Biochemist: The target is a DUF6879 domain-containing protein from Actinomycetes. Its sequence is MQPPAREALAQARQSAVHLELRDAYTLDDPGYIAWQHGARLDRDERAAWWNGWHDAVRDAVDRGVTVRRARVVSEPISDYVAYEYDITFTNVAAGEAVRWLPRRRATGLALPSTDFWVFDGERVLLHHFTGHGELDENGREYTADPGLVKLCVDAFDAVWERATPHENYRPR

The starting design is a 67-residue minibinder: MKKRVEIIYIQVVGDEEVSKLITEEMILEEFLKTYPDSEDDEHFVVFIIDEEGKEHVILIKAKLVEE

Here is the predicted structure of the unmutated complex.
């Protein structure tokens, strides 16, 4: 399988943006399972939730890279999205800017059919999921195709412009 | 070559006395079952049934170390 986003982020020079379009991802994730049983992260216990992804983001931001994440969600939100909402403080702590857009407010937008990253406005990482919501065995695809890059950049910007910053978003 | 777990974080959901039922051997067994080749910190859960038959979930962050 192609390299994960953290490797591309390590090489980014200016920007990394991520558009998330699903209401659920890996349902057997241990953090999600624990959350479903009532576990909640303590913001003050960084060792509990800080991992290699947060290291990669911190390093990129320290190099001057802007890292932005936009989450398009269906409201009322799913249990998985509620879990994501509860743990998004960890992304913000690492230096990500995170915004939320209810899918009802995205219906007029031209969006790619799947989640993606764009690095430096020039390289796209597509995430292809199975019909069950898991990343496909060969689900990572990198491309610099100009048409696809433009579609993804424009889609991310359109969502970002309309989306609510995490600190101001109150999920329904 | 003997392997152990280094527990970085553990959270019992519900009654914290349930943590007394968990052993390092149980954590190691679950770690190796879930992440047989990992060299990093990993999150996983252990399910424990108490004396009343109630299921508890324990969230663990740990890594393998060699003695």
């Amino acid at each position: 399988m192609q390299p994960p986003a953290r490797e591309a982020l390590a090489q980014a020079r200016q920007s990394a943006v991520h558009l998330e379009l699903r209401d659920a991802y890996t349902l057997d994730d241990p953090g999600y399972i624990a959350w479903q049983h009532g576990a909640r992260l303590d913001r003050d216990e960084r060792a509990a939730w800080w991992n290699g992804w947060h290291d990669a983001v911190r390093d990129a931001v320290d190099r001057g890279v802007t890292v932005r994440r936009a989450r398009v969600v269906s409201e009322p939100i799913s249990d998985y999205v509620a879990y994501e909402y509860d743990i998004t403080f960890t992304n913000v702590a690492a230096g990500e800017a995170v915004r939320w857009l209810p899918r009802r407010r995205a219906t007029g937008l031209a969006l790619p059919s799947t989640d993606f990253w764009v690095f430096d406005g020039e390289r796209v990482l597509l995430h292809h999921f199975t019909g069950h919501g898991e990343l496909d065995e060969n689900g990572r695809e990198y491309t610099a195709d100009p048409g696809l890059v433009k579609l993804c950049v424009d889609a991310f910007d359109a969502v970002w412009e309309r989306a609510t910053p995490h600190e101001n978003y109150r999920p329904r | 070559m003997k392997k152990r777990v280094e527990i970085i974080y553990i959270q019992v959901v519900g009654d914290e006395e349930v943590s007394k039922l968990i052993t390092e051997e149980m954590i190691l067994e679950e770690f190796l079952k879930t992440y047989p080749d990992s060299e990093d910190d990993e999150h996983f859960v252990v399910f424990i049934i108490d004396e009343e038959g109630k299921e508890h979930v324990i969230l663990i962050k740990a890594k393998l170390v060699e003695e």

Where does it sit?

Structural biologist: Its three strands lie against helices and loops of the target, mainly from Pro30 to Trp50. None of these binders has been made or tested, so structures and binding effects alike are predictions.

Biochemist: How would you classify the mutant with Y9H, H43N and H56N: affinity-enhancing, affinity-reducing or neutral?

Structural biologist: Strongly affinity-enhancing, by prediction. His9 rests on the target's Ala48 as the tyrosine did, and the binder's Ile8 gains contact with Ala47. Asn43 gives up a hydrogen bond to the target's Ala48 backbone and only grazes Pro30, while position 56 stays off the interface. No single change can take the credit, and all three enter the working design.

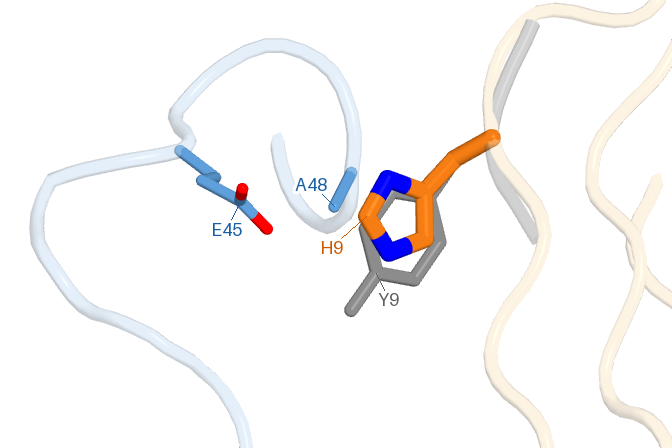
Y9H beside the target's Glu45 and Ala48, with the old side chain gray, the new one orange and target residues blue. Throughout, dashed lines are the polar contacts of just the one model drawn; the discussion ignores those that don't recur across predictions.

Biochemist: Would Q11Y with F44L tighten or loosen that design's grip?

Structural biologist: Loosen it greatly, in the model. Tyr11 lies against the target's Leu41 but loses glutamine's hydrogen bond to the Arg40 backbone, and the binder's Ile8 leaves Ala47. Position 44 skims the target's Pro30 either way. The bulky ring may shift the first strand.

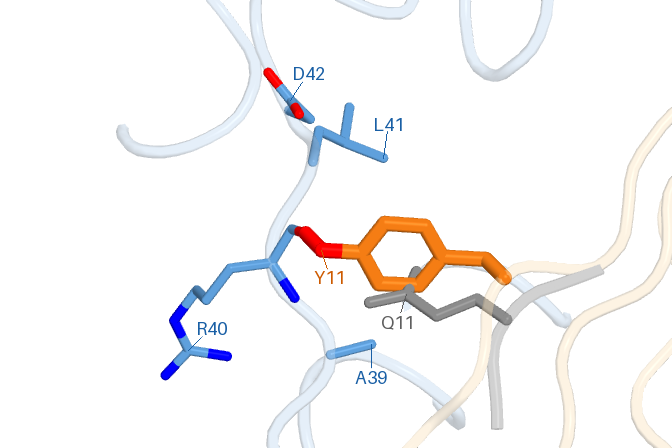
Q11Y near the target's Ala39, Arg40 and Leu41.

Biochemist: After V5I and F31K, does the binder attach better?

Structural biologist: No, it is predicted to attach less well. Neither position has a lasting target contact before or after, so the contacts don't explain it. Replacing a helix phenylalanine with lysine might weaken the binder's own fold.

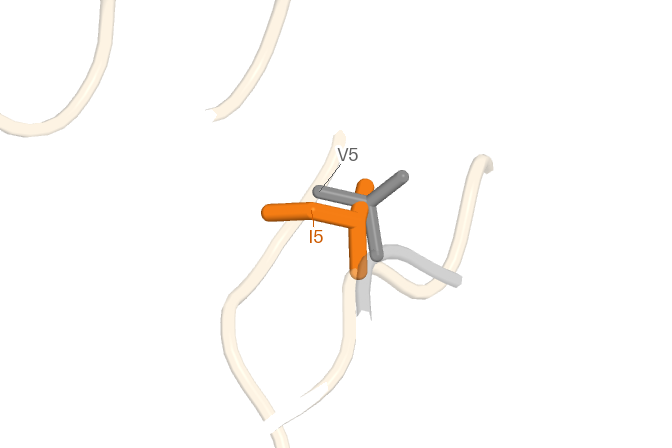
V5I, with no target residue near enough to draw.

Biochemist: Is V13D with L59M neutral for binding?

Structural biologist: No, it is expected to be very detrimental. Val13, on the first strand, fits against the target's His37, Gly38 and Ala39, while Leu59, on the third, covers Pro30 and Ala34. The mutant cannot be placed reliably. Burying a charge at position 13 is a plausible cost, though methionine may contribute.

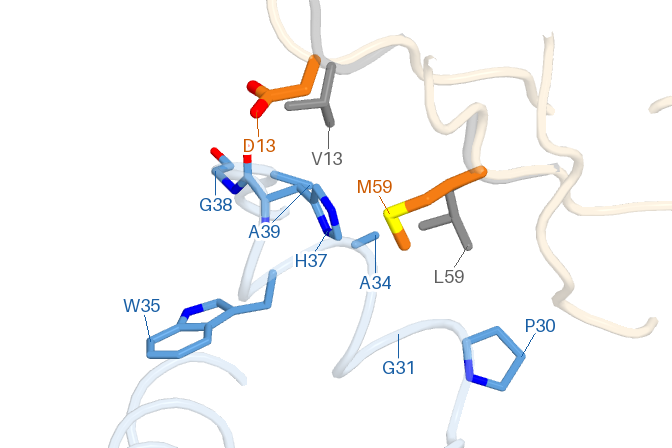
V13D and L59M overlaid on the earlier pose, near the target's Pro30, Ala34 and His37 to Ala39.

Biochemist: How do V13E, V57Y and L59M classify together?

Structural biologist: As sharply affinity-reducing in the prediction, again with no dependable placement. Both valines normally touch the target's His37, so a carboxylate and a large ring could crowd a patch suited to small nonpolar groups.

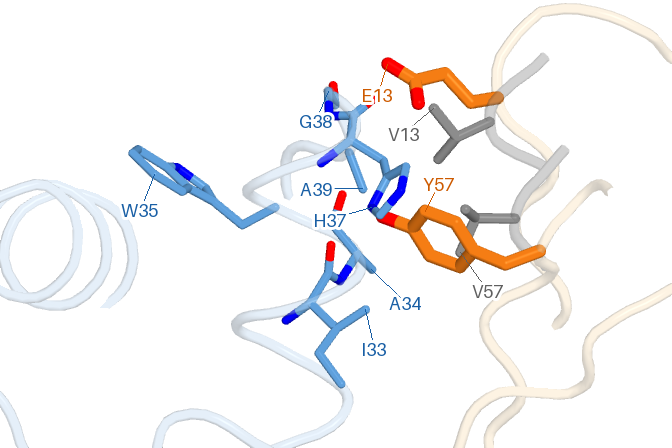
V57Y and V13E overlaid on the earlier pose, around the target's Ala34, His37 and Gly38.

Biochemist: Would Q11N with N43D tighten or loosen the hold?

Structural biologist: Tighten it considerably, as modelled. The shorter Asn11 keeps the hydrogen bond to the target's Arg40 backbone, and Asp43 settles onto Pro30. The binder's Asp40 gains a hydrogen bond to the target's Gly52 backbone, although Val13 slips off His37. A better-seated loop may be the benefit. Both changes join the working design.

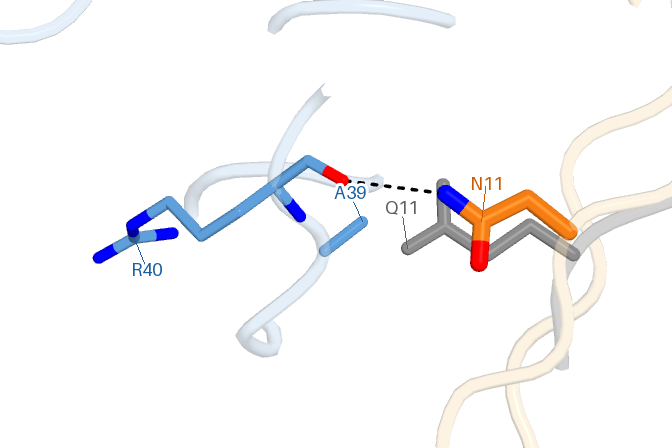
Q11N beside the target's Ala39 and Arg40.

Biochemist: Does it attach better after S38A and D43H?

Structural biologist: No, predicted binding is about as before. Position 38 stays clear of the target, His43 and Val45 leave its Pro30, and Asp40 loses both the Gly52 bond and a salt bridge to the target's Arg6. Perhaps in compensation, the binder's Thr34 and Val46 reach Pro30, and His9 presses against the target's Glu45. The working design stays unchanged.

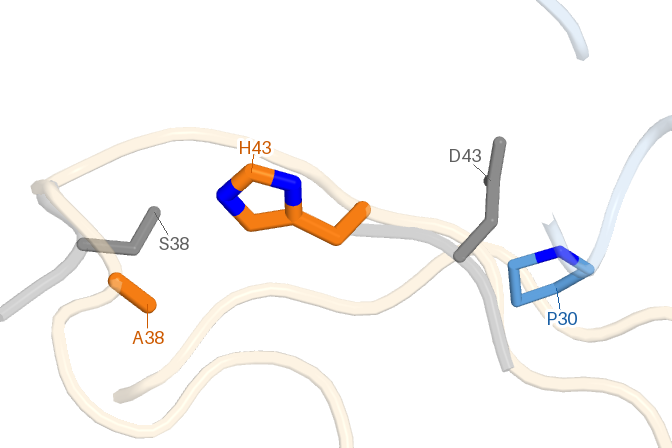
D43H and S38A, with the target's Pro30.

Biochemist: Is H9L with D43W a neutral pair?

Structural biologist: No, the computed effect is severely detrimental, and the binder's position becomes uncertain. His9 hydrogen-bonds to the target's Glu45 as well as touching Ala48, and a leucine side chain cannot make that bond. Tryptophan may also be too large where Asp43 meets the target's Pro30.

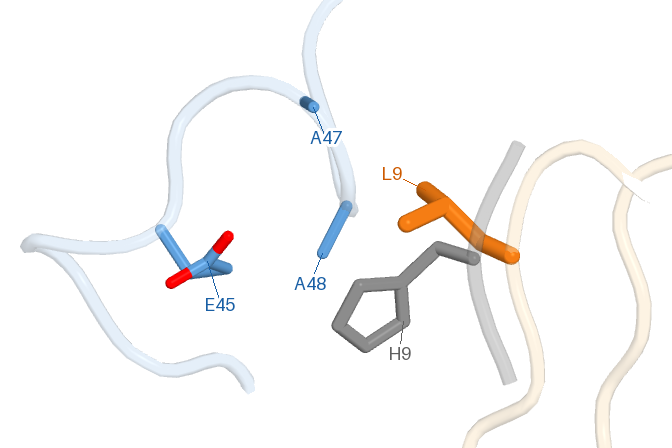
H9L near the target's Glu45, Ala47 and Ala48.

Biochemist: Which class does Y35F with V57I fall into?

Structural biologist: Affinity-reducing, by a wide predicted margin. Position 35 loses its faint touch on the target's Pro30. Ile57 still meets the target's His37, and Val13 regains it, but the binder's Phe47 comes away from Ile33 and His37, and Asp40 from Gly52. An added methyl or a missing hydroxyl may be enough to unsettle neighbouring contacts.

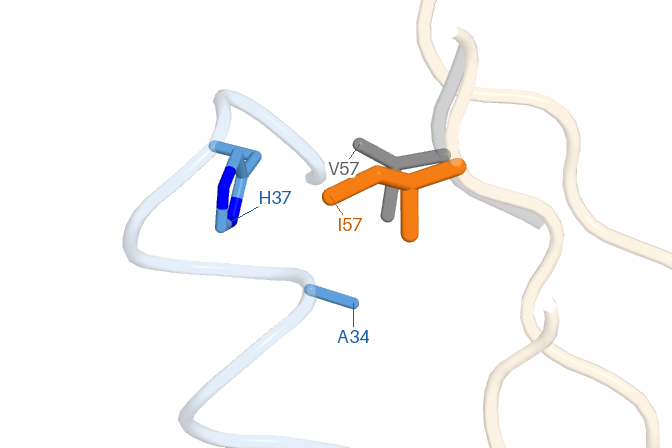
V57I beside the target's Ala34 and His37.

Biochemist: Would D41Q with F44Y make the grip tighter or looser?

Structural biologist: Much looser, the model suggests, with no trustworthy bound arrangement. Asp41 only brushes the target's Trp50 and Asn51, and Phe44 its Pro30, so these light contacts hardly explain the loss.

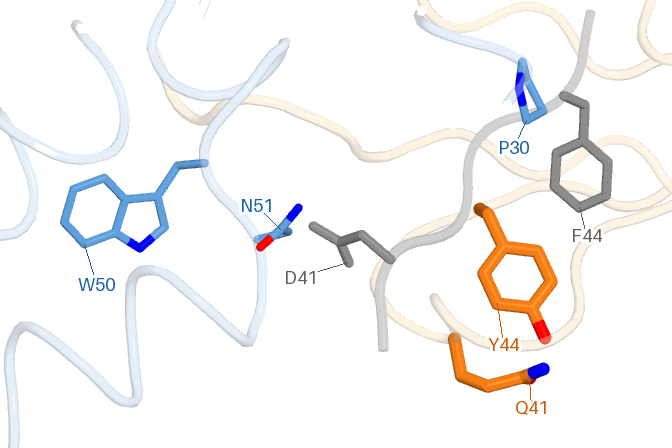
D41Q and F44Y overlaid on the earlier pose, with the target's Pro30, Trp50 and Asn51.

Biochemist: After N11I and D43E, is attachment better?

Structural biologist: Yes, it is predicted to attach better. Ile11 gives up the hydrogen bond to the target's Arg40 and lightly touches Ala39, Arg40 and Leu41. Glu43 stays on the target's Pro30, despite the like charge of Asp29 nearby, and the binder's Leu59 adds contact with Gly31. Packing may outweigh those polar costs. Both changes are carried forward.

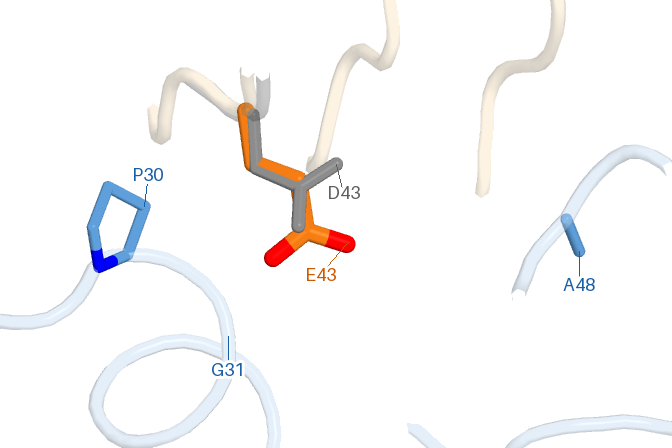
D43E near the target's Pro30, Gly31 and Ala48.

Biochemist: Is I11N with M26E neutral as far as binding goes?

Structural biologist: No, it is modelled as detrimental. Asn11 restores the bond to the target's Arg40 backbone, and position 26 remains away from the interface, so the contacts offer no clear cause. A charge replacing methionine might disturb the binder's second helix.

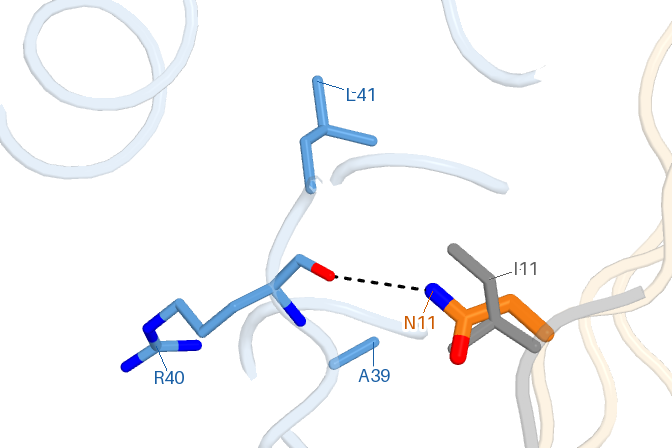
I11N beside the target's Ala39, Arg40 and Leu41.

Biochemist: And how would you classify I11N with E17K and E24D?

Structural biologist: As strongly reducing the predicted affinity. Here Asn11 merely grazes the target's Ala39 and Arg40, and the binder's Asp40 loses its bond to Gly52. Helix positions 17 and 24 make no stable target contact in either form, and the three effects cannot be separated.

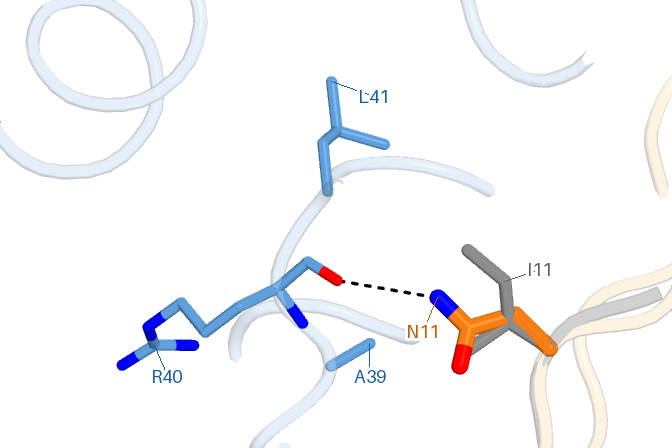
I11N with the target's Ala39 to Leu41.

Biochemist: Would V13N with E39G tighten or loosen things?

Structural biologist: The computed grip is far looser. Asn13 hydrogen-bonds to the target's His37 backbone but keeps only Gly38 of valine's packing partners. The binder's Ile8, Asp40 and Lys61 also lose contacts with Ala47, Gly52 and Ala48, respectively. Binder position 39 stays off the target, though glycine could slacken the loop carrying Asp40.

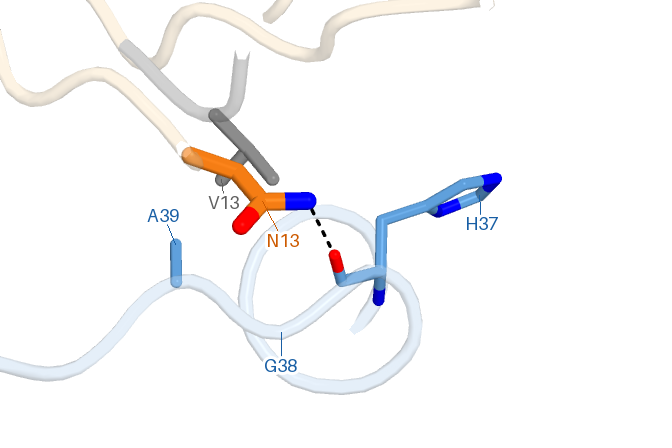
V13N against the target's His37, Gly38 and Ala39.

Biochemist: Does the binder attach better with D40Q and E43Y?

Structural biologist: No, it is expected to attach far less well. Uncharged Gln40 keeps neither the salt bridge to the target's Arg6 nor the bond to Gly52, and Tyr43 leaves Pro30. The binder's Val46 replaces Val45 on the target's Pro30 and Ile33, and Ile8 loses Ala47, suggesting that the sheet shifts.

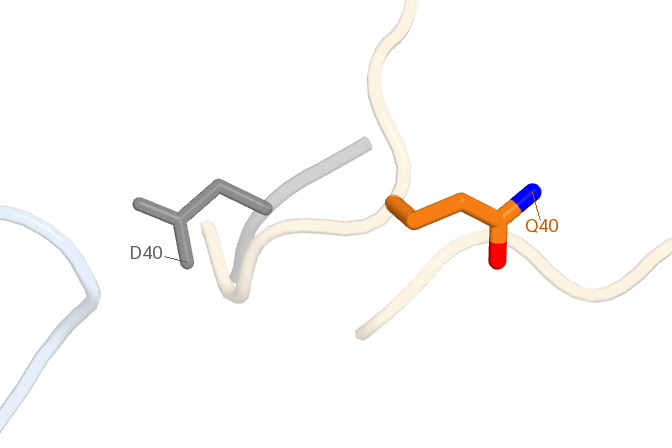
D40Q with the old binder overlaid on the new pose and no target residue near enough to draw.

Biochemist: Is V13L with D41W neutral?

Structural biologist: No, it is highly detrimental in the prediction, and no reliable pose emerges. Leucine may overfill valine's place against the target's His37 to Ala39, or tryptophan may crowd the spot where Asp41 skims Trp50 and Asn51.

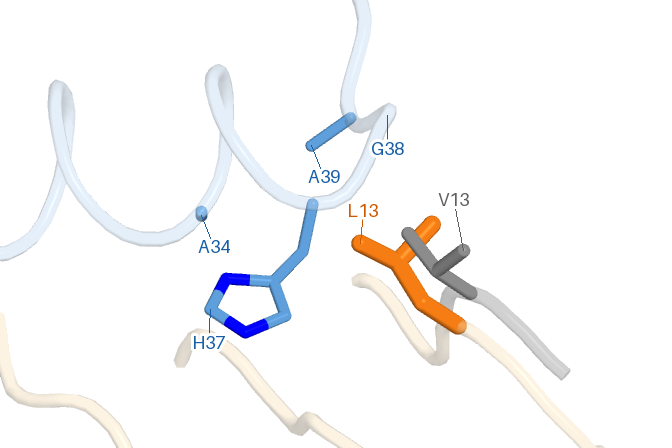
V13L near the target's Ala34, His37, Gly38 and Ala39.

Biochemist: Which design comes out best overall?

Structural biologist: The one differing from the start by Y9H, Q11I, H43E and H56N. It is predicted to bind far better, with a confidently modelled interface: MKKRVEIIHIIVVGDEEVSKLITEEMILEEFLKTYPDSEDDEEFVVFIIDEEGKENVILIKAKLVEE

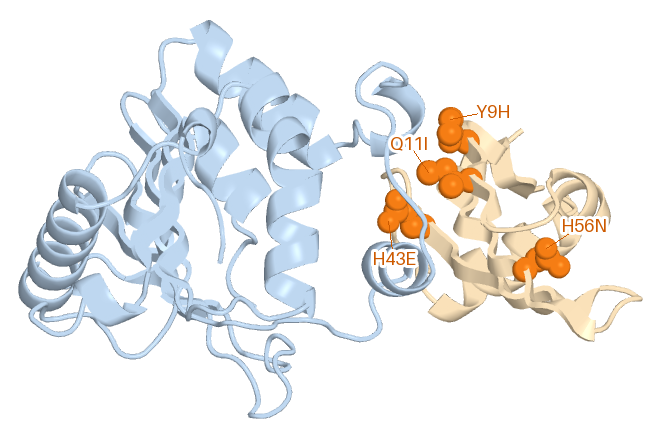
The final complex, with the target pale blue, the binder pale orange and side chains differing from the start as orange spheres.

Biochemist: So what does this target want from a binder?

Structural biologist: The predictions favor a nonpolar sheet face, with the binder's Val45, Phe47, Val57 and Leu59 covering the target helix from Pro30 to His37, and compact Val13 against His37 to Ala39. The binder's Ile8 adds packing on Ala47. Polar groups complete the fit: His9 bonds to the target's Glu45, Lys61 to its Ala47 and Trp50 backbone, and Asp40 to its Arg6 and Gly52, although one mutant loses those Asp40 contacts at no apparent cost. Isoleucine at 11 and glutamate at 43 are favored as a pair, so a hydrogen bond from position 11 seems dispensable.

The predictions argue against polar or larger residues at binder position 13, larger ones at 41 and 57, tyrosine at 11, and tyrosine or tryptophan at 43. They also discourage putting charges in place of the binder's Met26 or Phe31. Each of those changes comes with others, so the individual blame remains an inference.